# Shaping a minibinder for an Acidothermus anti-sigma-factor antagonist

A tryptophan on one of its helices was the landmark of the site chosen on the anti-sigma-factor antagonist from Acidothermus. Near it ran a stretch of small and nonpolar side chains, bordered by arginines and a glutamate. The binder, a 90-residue miniprotein, met this surface mainly with its β-strands. All structures and effects on binding described here came from computational prediction, not from measurements at the bench.

Target sequence (possibly one domain of the protein): MTTMTADSLGSVSTTVLADGIVVRLGGSLDAASLPELRAALLTERPEGRDDVLVDASRVTEVHERALAILVAAVSWAEQTGGRLQFAAMSPALAETARYFAVHDLLPLLPGPGGRAERAALTVAGDGC

Starting binder: NEGEVEIINLRVSKENLEEVIKIVREKLKKYKGSEKVVKKIAKILEKLLSKGYTPVLQIAKRPYKANVFLMIYDEKGNAIDADIIAKLRR

Predicted starting complex, target first:
Amino acid sequence: MTTMTADSLGSVSTTVLADGIVVRLGGSLDAASLPELRAALLTERPEGRDDVLVDASRVTEVHERALAILVAAVSWAEQTGGRLQFAAMSPALAETARYFAVHDLLPLLPGPGGRAERAALTVAGDGC
Amino acid sequence: NEGEVEIINLRVSKENLEEVIKIVREKLKKYKGSEKVVKKIAKILEKLLSKGYTPVLQIAKRPYKANVFLMIYDEKGNAIDADIIAKLRR
């Protein structure tokens, strides 16, 4: 019997940094996640910050409308003069993007330990 | 791995709607049920334009399947929603 705990539930969290924002996605991104995804990635980004880093390493499932929102968020960041990039993608997200032929539209930061990923880890409280 | 991917992006306005529909019809014609899908897309686009939105279509094609993404922008240029509005196979 599989429990329906935090690992199966979709999550969206946002951390505001001096240079942009980090959005962390986890679990199953389904219809229940859509309002939070729109708020974090589309119209309601805080303070007009234009650099968005997405950590999707813990995403276990991506429904097609959630994928569509991710693709639109990349396009919209570019239109506002900003940039949205992924620090990491889970296999589930990567496979879904490939299935829908949009994998090349989701920009991934080069190499592990890039600057944006280090900034996200610094927010996790490694001290000053 | 499943053949080459072609991405077609179409920003839609009242002025180019007829041209966009012709392009969509041409790009989707080899997939099953494409006529019905083109009519559905045209209705969606007409409705969005009438409400003052700017639709953007993104067609992701492989030799044997195609997916049509819709992105919706408001009058201020903000992205407000997105969806996959058609999935076709050859």
């Amino acid at each position: 019997m599989t429990t329906m705990t935090a690992d199966s539930l979709g999550s969206v969290s946002t951390t505001v940094l001096a240079d942009g924002i980090v959005v962390r996605l986890g679990g199953s991104l389904d219809a229940a996640s859509l309002p939070e995804l729109r708020a974090a990635l589309l119209t309601e980004r805080p303070e007009g910050r234009d650099d968005v880093l997405v950590d999707a390493s813990r995403v276990t499932e991506v429904h097609e409308r959630a994928l569509a929102i991710l693709v639109a968020a990349v396009s919209w960041a570019e239109q506002t003069g900003g940039r949205l990039q992924f620090a990491a993608m889970s296999p589930a997200l990567a496979e879904t993007a490939r299935y829908f032929a949009v994998h090349d539209l989701l920009p991934l930061l080069p190499g592990p330990g890039g600057r944006a990923e280090r900034a996200a880890l610094t927010v996790a409280g490694d001290g000053c | 791995n499943e053949g080459e991917v072609e991405i077609i992006n179409l920003r839609v306005s009242k002025e180019n709607l007829e041209e966009v529909i012709k392009i969509v019809r041409e790009k989707l014609k080899k997939y099953k049920g494409s006529e019905k899908v083109v009519k559905k897309i045209a209705k969606i686009l007409e409705k969005l334009l009438s409400k003052g939105y700017t639709p953007v279509l993104q067609i992701a094609k492989r030799p044997y399947k195609a997916n049509v993404f819709l992105m919706i922008y408001d009058e201020k240029g903000n992205a407000i929603d997105a969806d996959i509005i058609a999935k076709l196979r050859r």

In the starting model, binder Y73 lay against the target's W76, and binder F69 and M71 covered the target's A68, A72 and V102. On strand 4, binder D81, D83 and K87 paired with opposite charges. A script chose the replacements, making each variant from the best design up to that point, called the baseline.

## The edges of the interface

Y73F, on binder strand 3, ranked worse than the starting design. The tyrosine had reached both W76 and Q79 of the target, whereas phenylalanine kept only W76. A backbone hydrogen bond between binder A79 and target T43 also disappeared. The two rings differ only by a hydroxyl, which suggested that a polar tip was useful beside the glutamine. Tyrosine stayed.

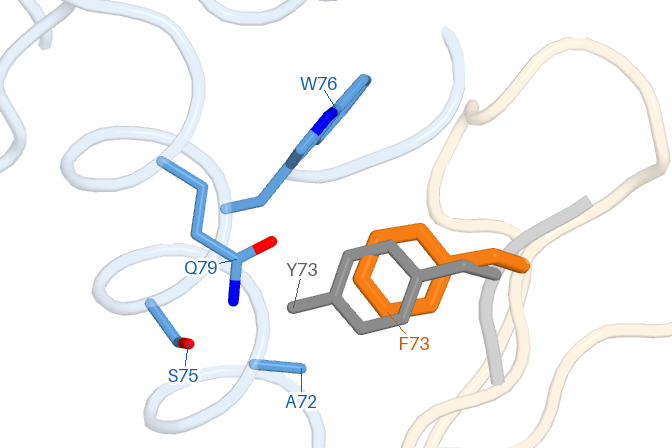
Y73F beside target W76 and Q79, with the old side chain in gray, the new one in orange and target residues in blue. These views use one predicted model apiece and draw its polar contacts as dashes; the description keeps to bonds found in a majority of the models.

With R62Y, on strand 2, predicted binding was much weaker. The arginine had touched target A101 and hydrogen-bonded to the backbone of target R98. Tyrosine still touched A101 and formed hydrogen bonds to its backbone and to target D104. However, binder V5 and A60 lost their hold on A101, and the backbone bond to target T43 was lost as well. The rigid ring may have won its new bonds by displacing its neighbors, and it was not kept.

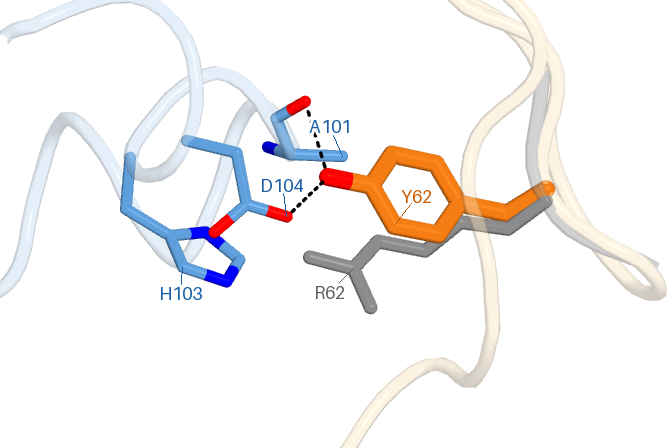
R62Y near target A101, H103 and D104, with the old binder laid onto the new pose.

## Strand 4 and the charged patch

The D81Y variant ranked far lower and was discarded. Binder D81 had formed salt bridges with the target's R38 and R65. With tyrosine there, the complex could not be modelled reliably, so no new contacts could be read. A large neutral ring was presumably a poor substitute for a compact carboxylate between positive charges.

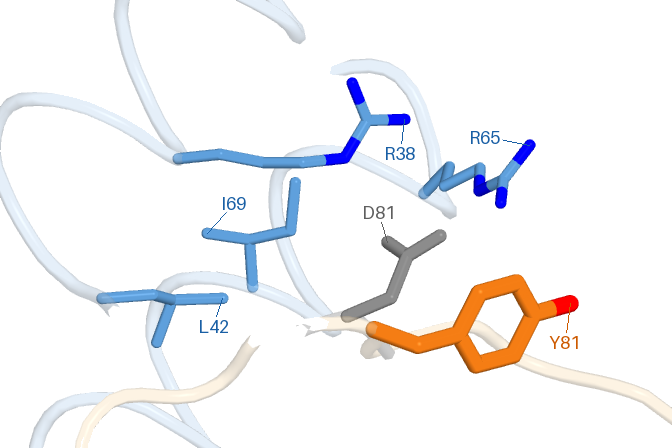
D81Y among target R38, L42, R65 and I69, with the variant laid onto the earlier design's pose.

K87H underperformed badly in silico. The binder's lysine had made a salt bridge with target E64, while the histidine variant had no trustworthy placement on the target. Histidine is shorter and mostly uncharged at neutral pH, so it probably could not sustain that pairing. The baseline kept its lysine.

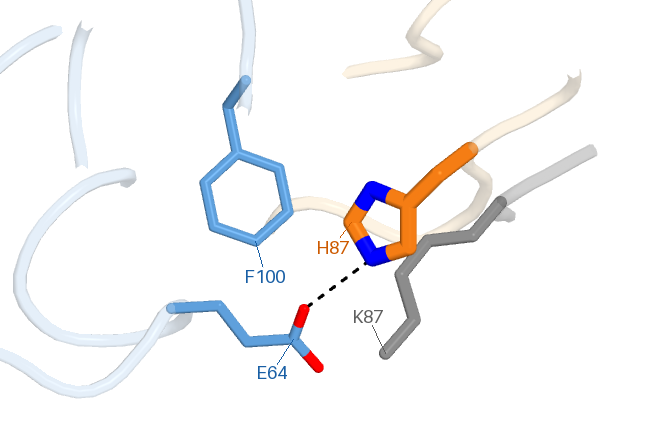
K87H next to target E64 and F100.

For I84V, the predicted effect was positive. Isoleucine had rested against target E64 and F100, and valine, shorter by one carbon, retained only E64 in this model. Binder F69 gained a contact with target L67, although the backbone bond to target T43 dropped out. The smaller side chain may have let the sheet settle closer to the helix, but the contacts alone did not establish this. The variant became the baseline.

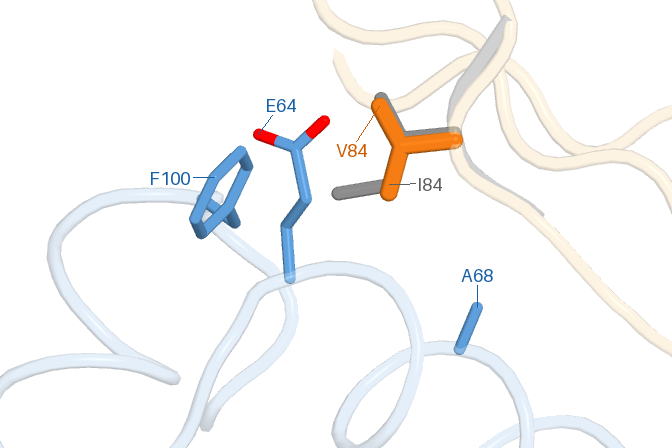
I84V with target E64, A68 and F100.

## Strand 3 and its surroundings

Together, Y73K, I80L and D83E ranked far worse than the new baseline. Binder Y73 had lain against target W76 and Q79, here with a hydrogen bond to the glutamine, but lysine only grazed Q79. Binder G77 also lost its backbone hydrogen bond to W76, while binder V84 regained target F100. Leucine at 80 remained as peripheral as the isoleucine had been, and glutamate at 83 preserved the salt bridge with target R65. Losing the ring beside the tryptophan was the likeliest cause, though the combination could not prove it. None of these replacements was kept.

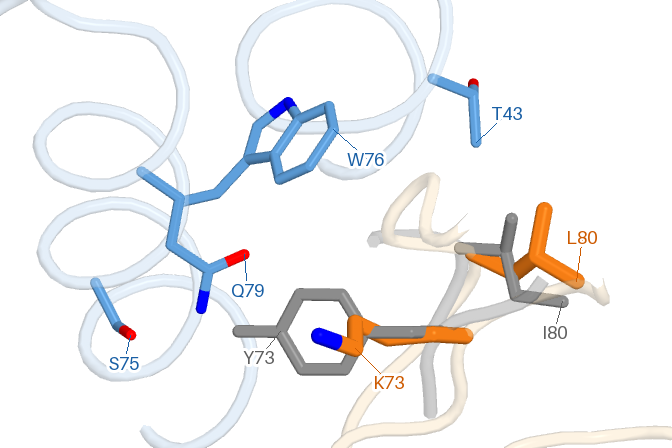
Y73K and I80L near target T43, S75, W76 and Q79.

A variant combining F69L, A79L and I80V had much weaker predicted binding and was set aside. Binder F69 had spanned the target's L67, A68, F100 and V102, binder A79 had touched W76, and binder I80 had only skimmed R38 and L42. The new complex was too uncertain to interpret, leaving no way to divide the loss among the replacements.

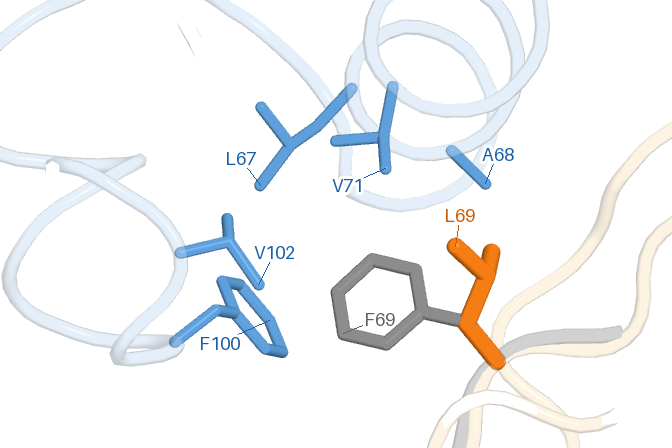
F69L among target L67, A68, V71, F100 and V102, with the variant laid onto the earlier design's pose.

R62A outperformed the baseline in silico and took its place. The arginine's hydrogen bond to the backbone of target R98 had come with a drawback, since it held a positive charge near that residue's own. Alanine gave up the bond and made only faint contact with target A101, and binder G77 lost its bond to W76. Relief from charge repulsion may have outweighed these losses. Taken with R62Y, the result suggested that this position was best served by something both neutral and small.

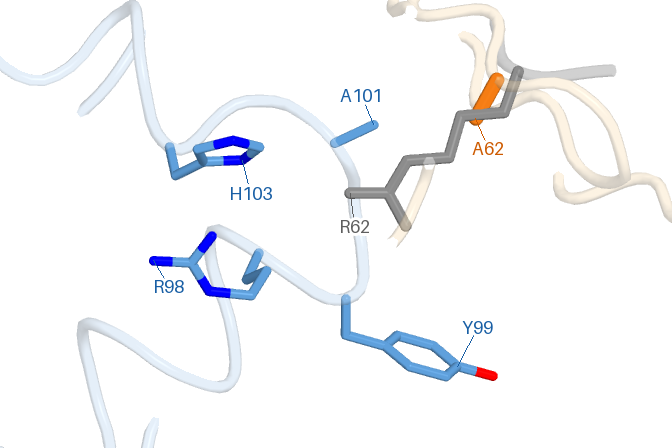
R62A alongside target R98, Y99, A101 and H103.

The charge reversal E75K left the ranking essentially unchanged. Neither side chain at this binder loop position had a lasting contact with the target, which probably explained the indifference. The bond from binder G77 to target W76 returned without evident benefit, and the baseline kept its glutamate.

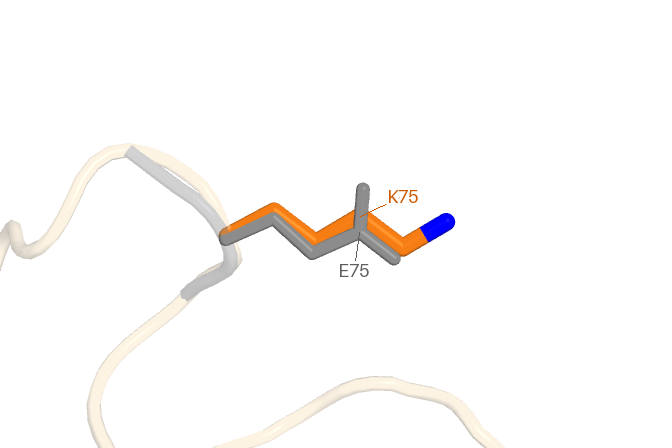
E75K, with the old binder laid onto the new pose and no target residue near enough to be drawn.

F69L, now made alone, ranked lower. Leucine kept the phenylalanine's contacts with target A68 and V102 and added V71, but no longer reached L67 or F100. The binder's G77 bond to W76 reappeared here too. A branched aliphatic side chain apparently covered this nonpolar patch less well than a broad ring, so phenylalanine remained. The drop was smaller than in the earlier combination, though the baselines differed.

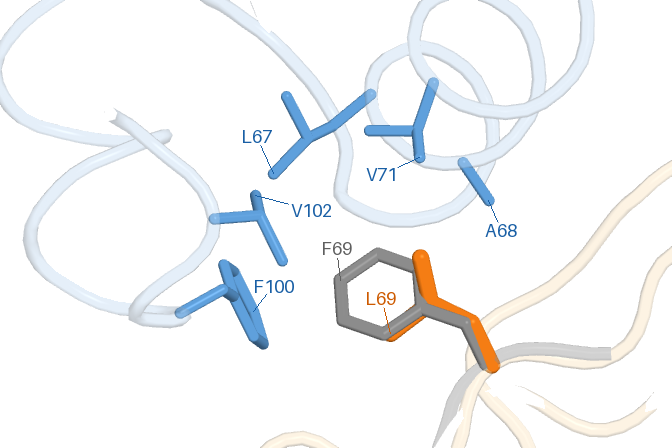
F69L against target L67, A68, V71, F100 and V102.

## Charge pairs and the nonpolar center

The predicted effect of K87N was strongly negative. The binder's lysine had lain along target E64 and F100 and formed a salt bridge with the glutamate, whereas asparagine scarcely reached either residue. As with histidine, a shorter side chain without a firm positive charge seemed unable to do the job, and lysine was retained.

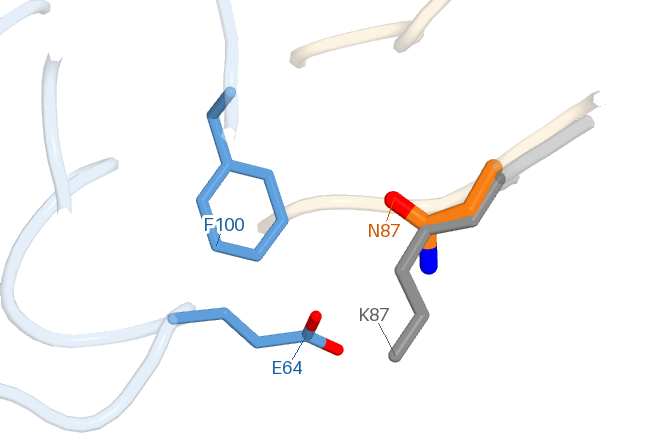
K87N beside target E64 and F100.

D83N ranked about level with the baseline and was not adopted. Asparagine stayed against target R65 but lost the salt bridge. It also removed a negative charge that had sat close to target E64, so the lost attraction and the relieved repulsion may have cancelled. A salt bridge in a model was therefore not enough to show that a charge was needed.

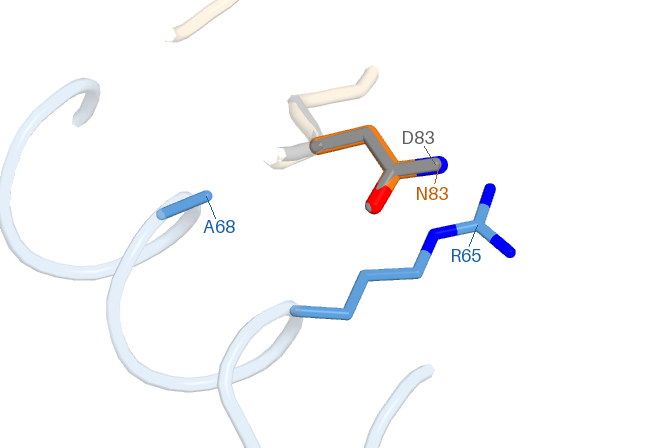
D83N near target R65 and A68.

When E2T, I7V and F69Y were introduced together, the variant ranked far worse and was dropped. Binder E2 had only brushed target H103, and binder I7 had lightly met A101 and L105, while F69 occupied the nonpolar center. No dependable complex emerged for the variant. Pushing a hydroxyl into that center could have been costly, but F69Y was not tested separately.

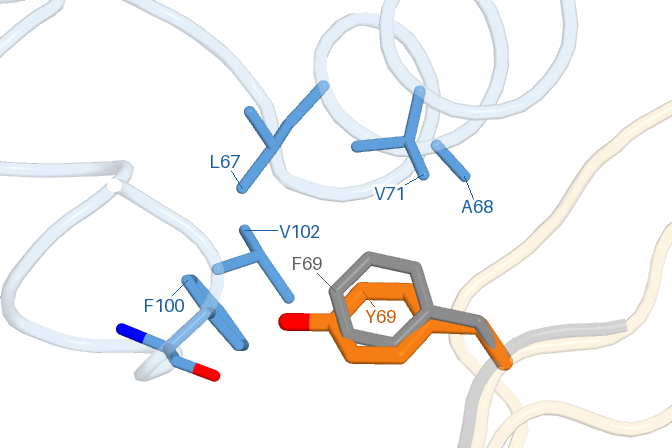
F69Y with target L67, A68, V71, F100 and V102, the variant laid onto the earlier design's pose.

D81F made predicted binding much weaker. It removed the carboxylate that paired with target R38 and R65, and the binder's position again became uncertain. Since phenylalanine fared like tyrosine, the tyrosine's hydroxyl was unlikely to have been the problem. Lost charge, added bulk or both could account for the two results. Aspartate stayed in the binder.

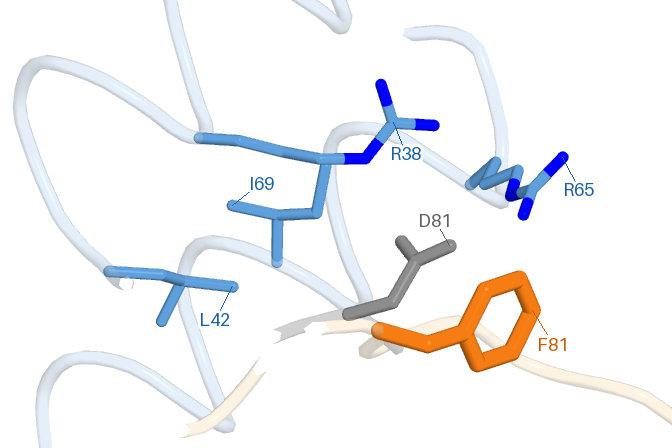
D81F near target R38, L42, R65 and I69, with the variant laid onto the earlier design's pose.

The combination of A60E, F69H and A79E underperformed by a wide margin in silico and was not carried forward. Binder A60 had touched target A101, F69 had covered the central patch, and A79 had rested on W76 while bonding through its backbone to T43. The variant yielded no credible arrangement to inspect. Each replacement put a polar or charged group against a largely nonpolar surface, a plausible penalty that could not be assigned to any one of them.

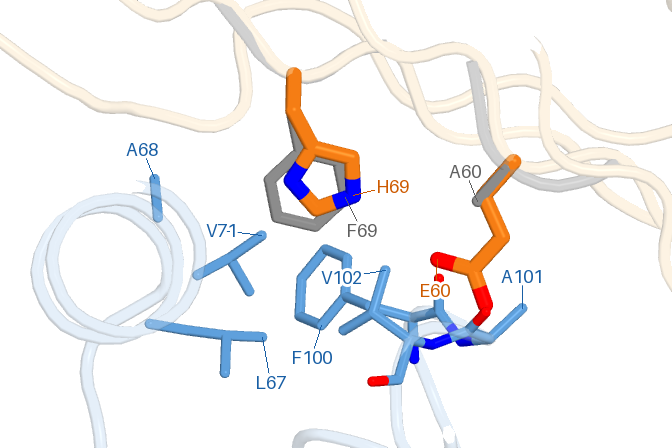
F69H and A60E near target A68, F100, A101 and V102, with the variant laid onto the earlier design's pose.

## The surface from L42 to L105

V38T, M71F and A79L together ranked higher and formed the next baseline. Binder position 38, on helix 2, had no persistent target contact with either side chain. Phenylalanine at 71 lay over target A72, as methionine had. The clearest change was at binder position 79, where leucine kept W76 and extended to target L42 and A72. The backbone bond to target T43 was lost, as was the contact of binder F69 with L67.

Better filling of the nonpolar space beside the tryptophan was a reasonable explanation, although no variant isolated it. A79L had also been part of a combination that ranked far worse, which showed how little a group result revealed about one member.

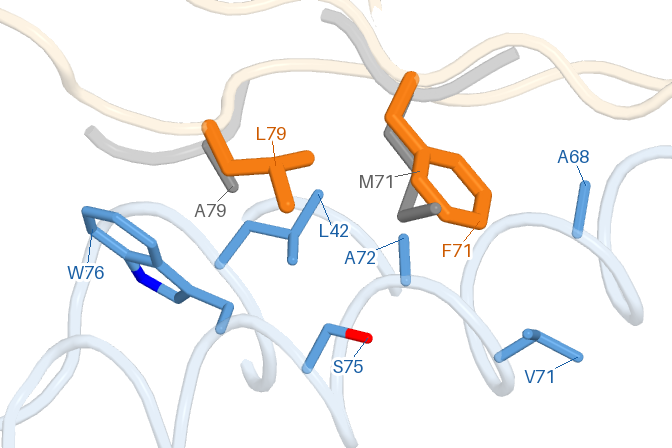
A79L and M71F among target L42, A68, V71, A72, S75 and W76.

Q58Y made no appreciable difference to predicted binding. The glutamine on binder strand 2 had been in only slight contact with target V71, V102 and L105, and tyrosine sat more firmly against V71 and L105. The contacts did not explain why this brought no gain, and glutamine remained.

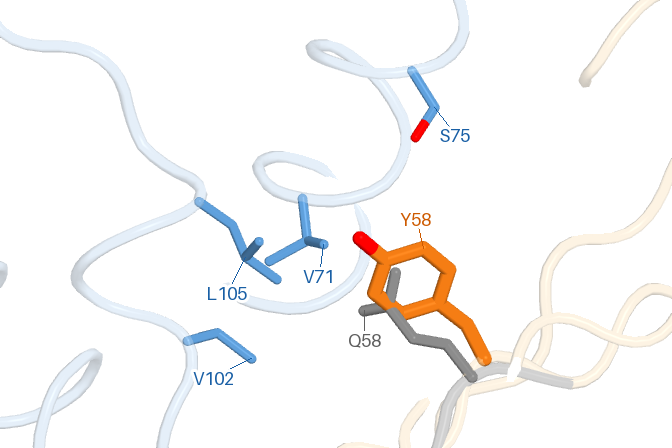
Q58Y beside target V71, S75, V102 and L105.

For V56L, the predicted effect was neutral. Neither valine nor leucine at this strand 2 position engaged the target consistently, so the extra carbon probably had little to act on. The baseline was unchanged.

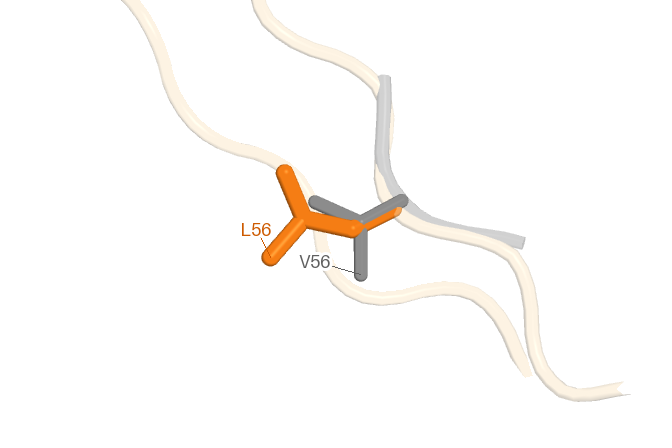
V56L, with no target residue near enough to be drawn.

## The resulting design

The best design carried V38T, R62A, M71F, A79L and I84V. It ranked far better than the start, and its interface was predicted with confidence.

Final binder: NEGEVEIINLRVSKENLEEVIKIVREKLKKYKGSEKVTKKIAKILEKLLSKGYTPVLQIAKAPYKANVFLFIYDEKGNLIDADVIAKLRR

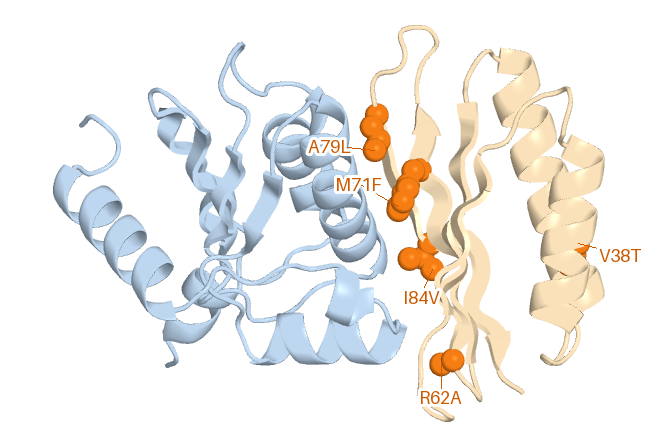
The whole final complex, with the target in pale blue, the binder in pale orange and the side chains that differ from the start as orange spheres.

## What this target wants from a binder

The predictions favored a nonpolar center with well-placed charges at its border. Binder position 69 did best with phenylalanine, over target A68, F100 and V102, and position 73 with tyrosine, against W76 and hydrogen-bonded to Q79. Binder F71 and L79 filled out the surface around target A72, L42 and W76, though they were supported only as part of a group. Binder K65, N67 and R89 supplied hydrogen bonds to target Y99 and F100, but were never varied.

On strand 4, the models preferred aspartate at binder position 81, facing target R38, and a long, positive lysine at 87, facing E64. The charge at binder position 83 appeared dispensable. Smaller side chains were favored at two places, valine at 84 and alanine at 62.

The predictions argued against aromatic rings at binder positions 62 and 81, short neutral side chains at 87, and giving up the phenylalanine at 69 or the tyrosine at 73. Less directly, they discouraged polar groups in the nonpolar center and a positive charge close to target R98. The replacements tried at binder positions 56, 58 and 75 made little predicted difference.